# Mutations in a minibinder against a non-heme iron oxygenase ferredoxin subunit

The starting design is a 64-residue minibinder that lays two helices across strands and loops of its target, a non-heme iron oxygenase ferredoxin subunit from Alphaproteobacteria. All structures and binding effects here are a model's predictions, presumably reasonable but unmeasured.

Target: MERRLPQFEHASTRICAVSDIPEDDGLKVEFPDRSPLAVWLVEDKVFVTDDTCTHGQASLTDGGMLDGFIIECGLHLGAFDIRDGRVESAPCTKPLTVYAASVLDGDVYADLVTLVEIERHHG

Starting design: MKRIIKTIRLIIQATKMLRAARIALRNAGRSRERRREYRREIRFYQGKLRKYFRRLRELIAAAA

Modelled complex:
Amino acid sequence: MERRLPQFEHASTRICAVSDIPEDDGLKVEFPDRSPLAVWLVEDKVFVTDDTCTHGQASLTDGGMLDGFIIECGLHLGAFDIRDGRVESAPCTKPLTVYAASVLDGDVYADLVTLVEIERHHG
Amino acid sequence: MKRIIKTIRLIIQATKMLRAARIALRNAGRSRERRREYRREIRFYQGKLRKYFRRLRELIAAAA
């Protein structure tokens, strides 16, 4: 008997339920041992990025404005494309980190391959 | 309501950035390159303000 293979989510982290993502906004997801992530749902596709603007450390979900695939930071009004993190406009110069994301059974998973800040955390 | 507050914050911030760009232009002195750079920044933030005011009107209308 061959049952469907288990998910290959060995390095992937469950982030949130798709149903929790706001329709016209992003969902901030907090972790005890790293900076928060932002989850975006646009045109039925899910994108996972850092929530912290690379220029001024402002939260993109708290203060930013999503317009299509473009997230505008609320501090200095720079912008990023959520699909690949590319800087869309000045004054931002460093791209936003974007994580490979997938949806399985209504849940969002992301490969958090970047450096994880470690304090007194577990996961 | 949350989006309205965020848009108002963006308008305030774009206004601050526009003011800073105008001050920088005034202080650019004789440098044509720097003056052109700051004029581009001014136009950029003016465009942001137009977009944010339009968005704010849309959000207010939707909430009414």

On helix 1, Arg3 and Lys6 form salt bridges with target Asp24 and Asp25, respectively, while Leu10, Gln13 and Met17 cover target Met65 and Gly74 through Leu77. On helix 2, Phe44 meets target Ser89 and Tyr45 meets target Leu77. Binder Lys48, Lys51, Tyr52 and Arg55 face a target patch formed by Met65, Asp67 and Glu72. Each round mutates the parent, the best binder design so far.

Round 1. Y45E with K51R is predicted to be deleterious. In the parent, Tyr45 rests on target Leu77 and Lys51 pairs with target Asp67 and Glu72; the variant cannot be placed reliably. A carboxylate may suit the leucine surface poorly, though the mutations are not separated.

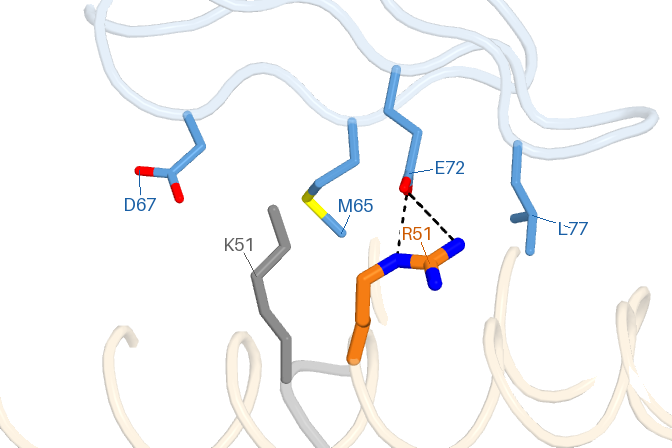
K51R near target Met65, Asp67, Glu72 and Leu77, with the old side chain gray, the new one orange and target residues blue. Only one of the repeated predictions is pictured each time, with dashes for its possible hydrogen bonds; a bond that most other predictions lack is treated as absent in the text.

Round 2. K48I, Y52F and R55G weaken predicted binding. They remove the groups that form a salt bridge and a hydrogen bond with target Glu72, along with an arginine lying against target Met65. Any of these losses could matter, and the new contacts are uncertain.

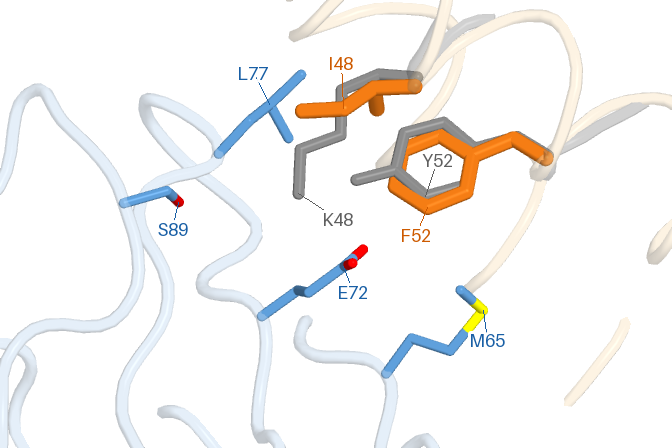
Y52F and K48I overlaid on the parent's pose, with target Met65, Glu72, Leu77 and Ser89.

Round 3. R55F is predicted to be neutral, and the parent stays. Binder Arg55 touches target Met65, a contact a phenyl ring might also supply, but the variant's position is too uncertain to tell.

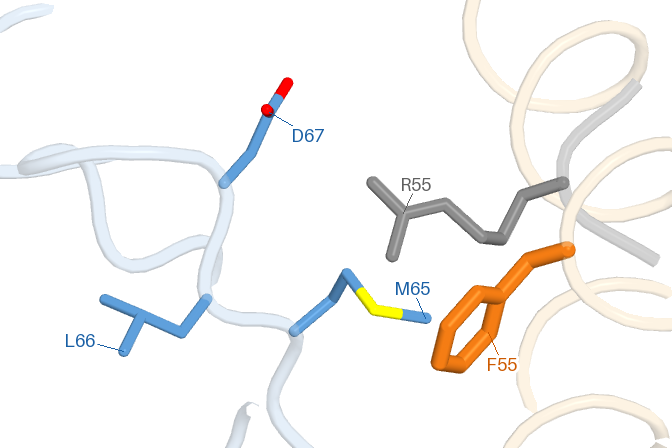
R55F beside target Met65, Leu66 and Asp67.

Round 4. F44W is predicted to be beneficial and is carried forward. Where phenylalanine meets target Ser89, the larger indole lies against Ala90 and Pro91, plausibly gaining from a favorable pairing of aromatic and proline rings. Elsewhere, binder Arg3 and Lys48 gain hydrogen bonds to the target backbone at Leu66 and Leu77. Binder Lys48 loses its bridge to target Glu72, and Lys6 its bond to target Thr61.

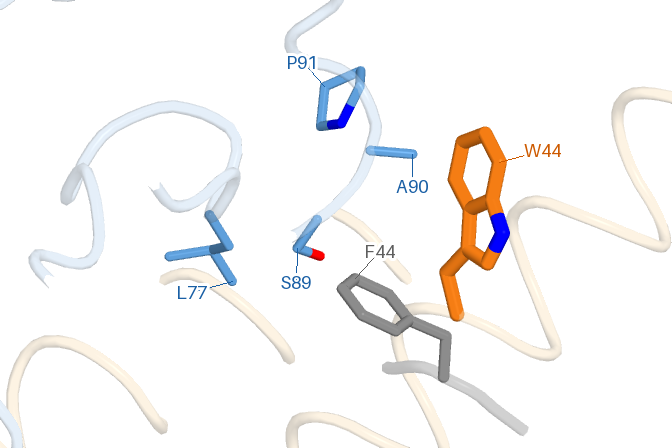
F44W with target Leu77, Ser89, Ala90 and Pro91.

Round 5. With K6Q, E37R and F53Q, predicted binding is weaker. Of the replaced residues, only Lys6 steadily contacts the target, at Asp25, Gly64 and Met65. Losing its salt bridge is a plausible cause, but no dependable arrangement emerges, and the other mutations could affect the binder's fold.

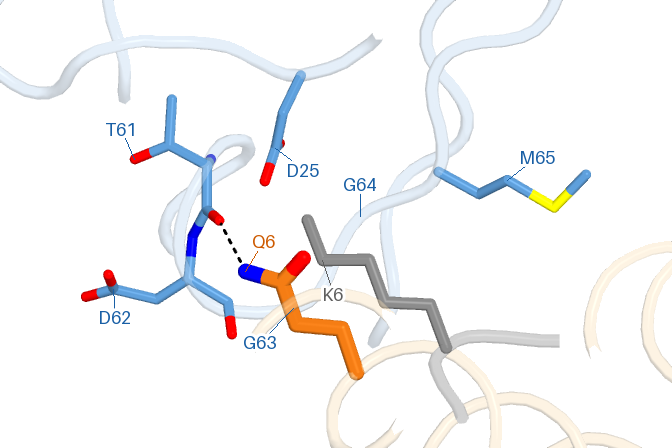
K6Q near target Asp25 and Thr61 through Met65.

Round 6. Q13M plus R55Q is deleterious in the prediction. The parent's Gln13 hydrogen-bonds to the backbone of target Leu75, and its Arg55 now pairs with target Asp67 and Glu72. The variant's contacts are unresolved, but methionine cannot donate that hydrogen bond and glutamine lacks the charge.

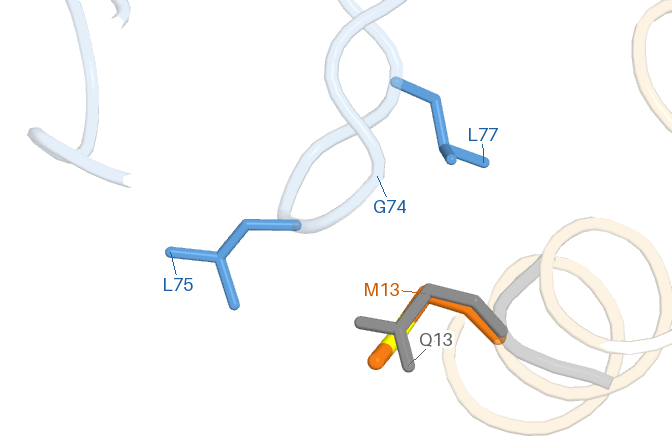
Q13M beside target Gly74, Leu75 and Leu77.

Round 7. R3H, L10F and K48Y make predicted binding much stronger, giving a new parent. Binder Leu10 touches only target Met65, whereas Phe10 spreads over Gly64, Met65, Glu72, Cys73, Gly74 and Leu77; the glycines probably leave room for a flat ring. Binder Tyr48 stays against target Leu77 and trades the lysine's hydrogen bonds for one to the Ala90 backbone. Binder His3 retains contact with target Asp24 but loses Met65 and Leu66, while binder Tyr52 regains target Met65 and Glu72. The two larger rings look helpful, although no mutation is tested alone.

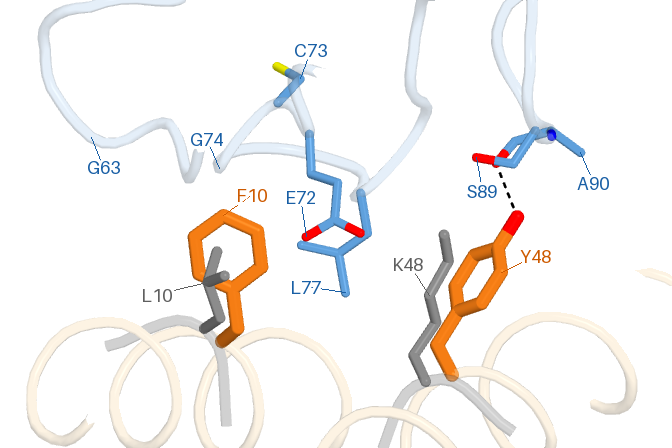
L10F and K48Y with target Gly63, Glu72 through Gly74, Leu77, Ser89 and Ala90.

Round 8. H3Q with K6E is predicted to be strongly deleterious. The parent's His3 touches target Asp24, and its Lys6 pairs with Asp25. Glutamate would bring negative charge to this acidic loop, so repulsion is a reasonable inference, though the model settles on no placement.

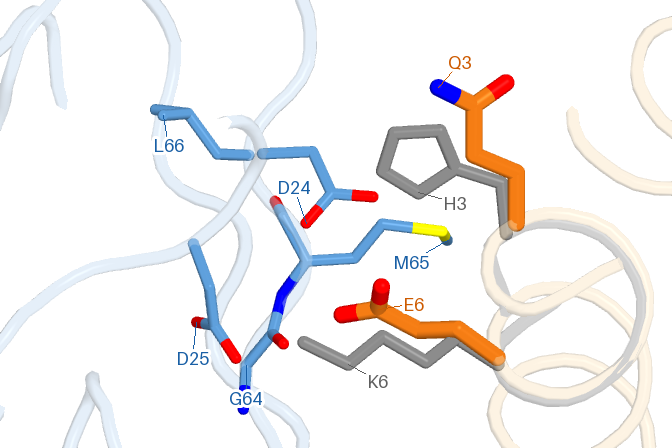
K6E and H3Q superimposed on the parent's pose, near target Asp24, Asp25 and Gly64 through Leu66.

Round 9. T7W, M17Y and W44F leave predicted binding much weaker. Binder Thr7 only grazes target Met65, and Met17 leans on target His76; where the bulkier replacements sit is unclear. W44F reverses the gain of round 4, and crowding along helix 1 may add to the cost.

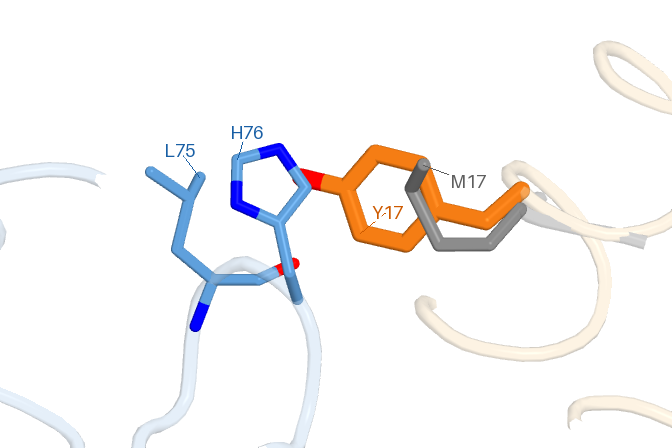
M17Y overlaid on the parent's pose, beside target Leu75 and His76.

Round 10. Predicted binding falls sharply with Y45F, K51R and R55Q. Phenylalanine lacks the hydroxyl through which binder Tyr45 bonds to the backbone of target His76, and glutamine cannot keep Arg55's salt bridges. K51R preserves the charge facing target Glu72, but without a trustworthy geometry it cannot be assumed harmless.

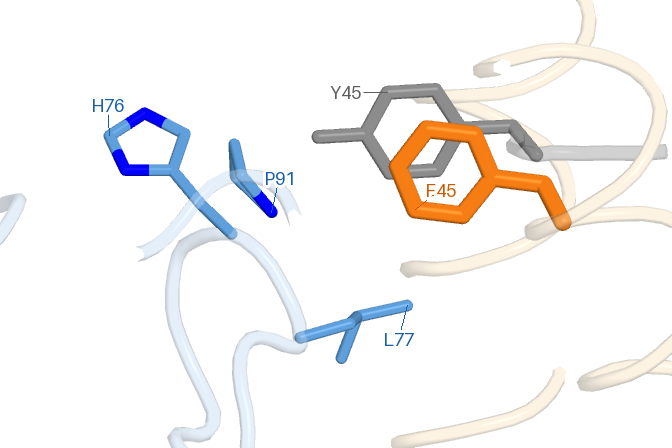
Y45F with target His76, Leu77 and Pro91.

Round 11. Y52S alone is predicted to be highly deleterious. Binder Tyr52 lies against target Met65 and Glu72 and hydrogen-bonds to the latter. Serine's contacts are undetermined, but it is probably too short to fill that space or deliver its hydroxyl to the carboxylate.

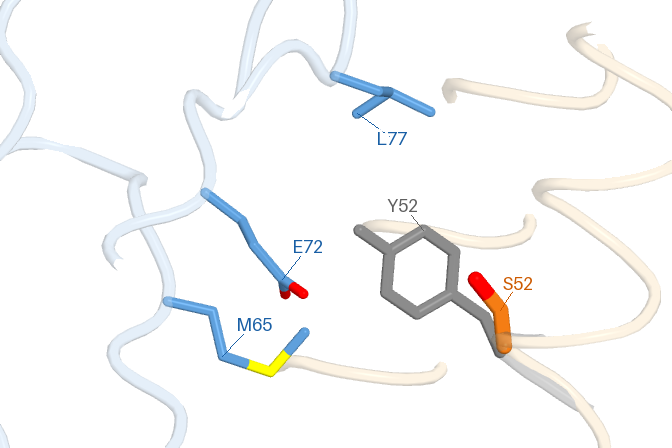
Y52S set onto the parent's pose, with target Met65, Glu72 and Leu77.

Round 12. K2E and W44E greatly weaken predicted binding. In the parent, Lys2 pairs with target Asp25 and Trp44 covers target Ala90 and Pro91. The variant has no clear docking position; charge reversal and loss of nonpolar cover may both contribute.

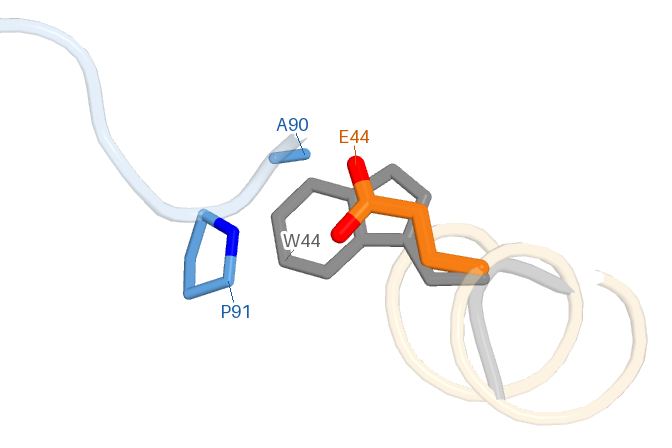
W44E overlaid on the parent's pose, beside target Ala90 and Pro91.

Round 13. For H3Y, F10H and M17G, the predicted effect is strongly deleterious. Histidine is more polar than Phe10 and may suit the surface around target Met65 and Leu77 less well. Glycine removes the side chain touching target His76 and may loosen the helix. The variant's contacts, including any between Tyr3 and target Asp24, remain unknown.

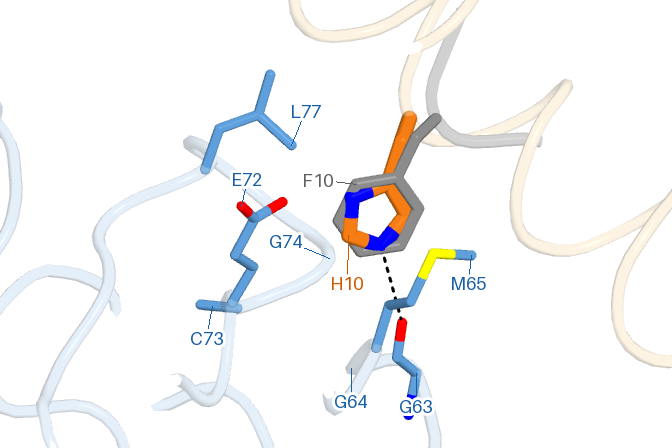
F10H among target Gly63 through Met65, Glu72 through Gly74, and Leu77.

Round 14. T7M, Y52N and R55N give much weaker predicted binding. Binder Thr7 makes little contact, whereas Tyr52 and Arg55 together engage target Met65, Asp67 and Glu72. No reliable complex results, but losing the ring at position 52 is consistent with round 11.

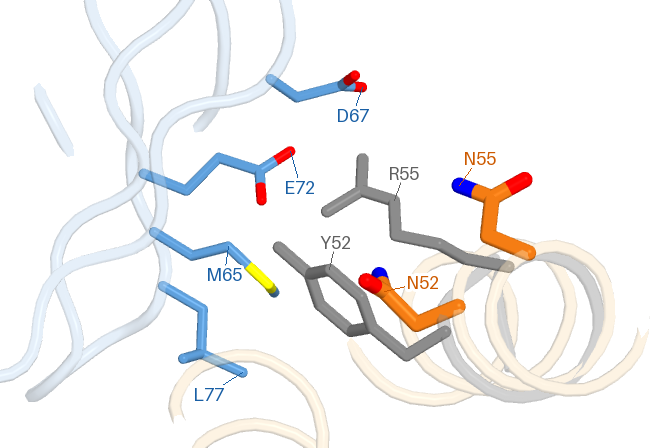
Y52N and R55N superimposed on the parent's pose, with target Met65, Asp67, Glu72 and Leu77.

Round 15. H3R with M17L is predicted to be beneficial, and both enter the parent. Binder Arg3 exchanges histidine's contact with target Asp24 for a salt bridge to Asp67 and a hydrogen bond to the Leu66 backbone. Binder Leu17 keeps target His76 and also reaches Leu77. The added charge pairing, the branched side chain's fit, or both may explain the gain.

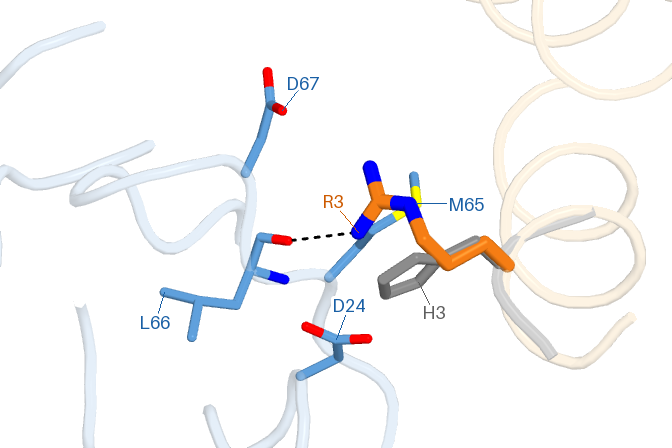
H3R near target Asp24, Met65, Leu66 and Asp67.

Round 16. With Y48L, Y52F and R55E, predicted binding is far weaker. The mutations remove the hydroxyls that bond to target Ala90 and Glu72, and reverse a charge facing Asp67 and Glu72. The new arrangement is uncertain, but lost hydrogen bonds and repulsion are plausible causes.

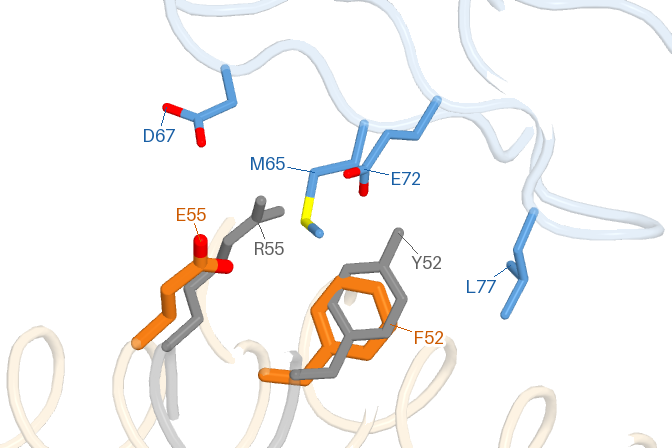
Y52F and R55E with target Met65, Asp67, Glu72 and Leu77.

The best design comes from round 15. It carries L10F, M17L, F44W and K48Y, with Arg3 restored. Its interface is confidently modelled, and its predicted binding is much stronger than the starting design's.

Final design: MKRIIKTIRFIIQATKLLRAARIALRNAGRSRERRREYRREIRWYQGYLRKYFRRLRELIAAAA

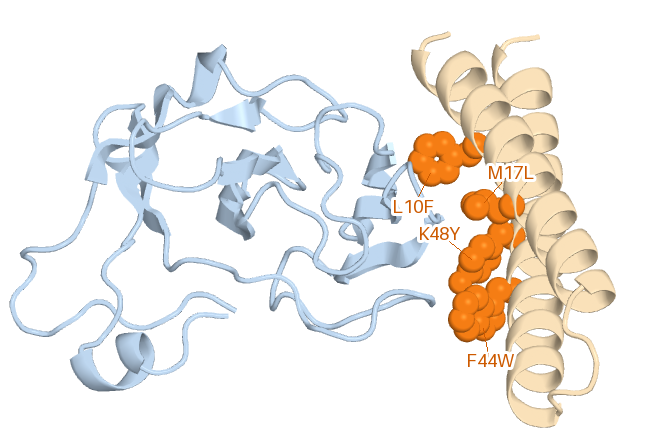
The final complex, with the target pale blue, the binder pale orange and side chains that differ from the start as orange spheres.

Against this target, the predictions favor an aromatic and nonpolar center. Binder Phe10 covers the surface around target Met65 and Gly74, Trp44 covers target Ala90 and Pro91, and Leu17 meets target His76 and Leu77. Binder Gln13, Tyr45 and Tyr48 surround target Leu77 while hydrogen-bonding to the target backbone, and Tyr52 bonds to target Glu72. Single mutations support tryptophan over phenylalanine at 44 and tyrosine over serine at 52; the other preferences are inferred from combinations.

Around that center, the predictions favor positive side chains: binder Arg3, Lys6, Lys51 and Arg55 facing target Asp25, Asp67 and Glu72, although phenylalanine at 55 is neutral in the starting design. They disfavor variants that put glutamate at the interface, shrink its aromatic residues or strip its hydrogen-bonding groups.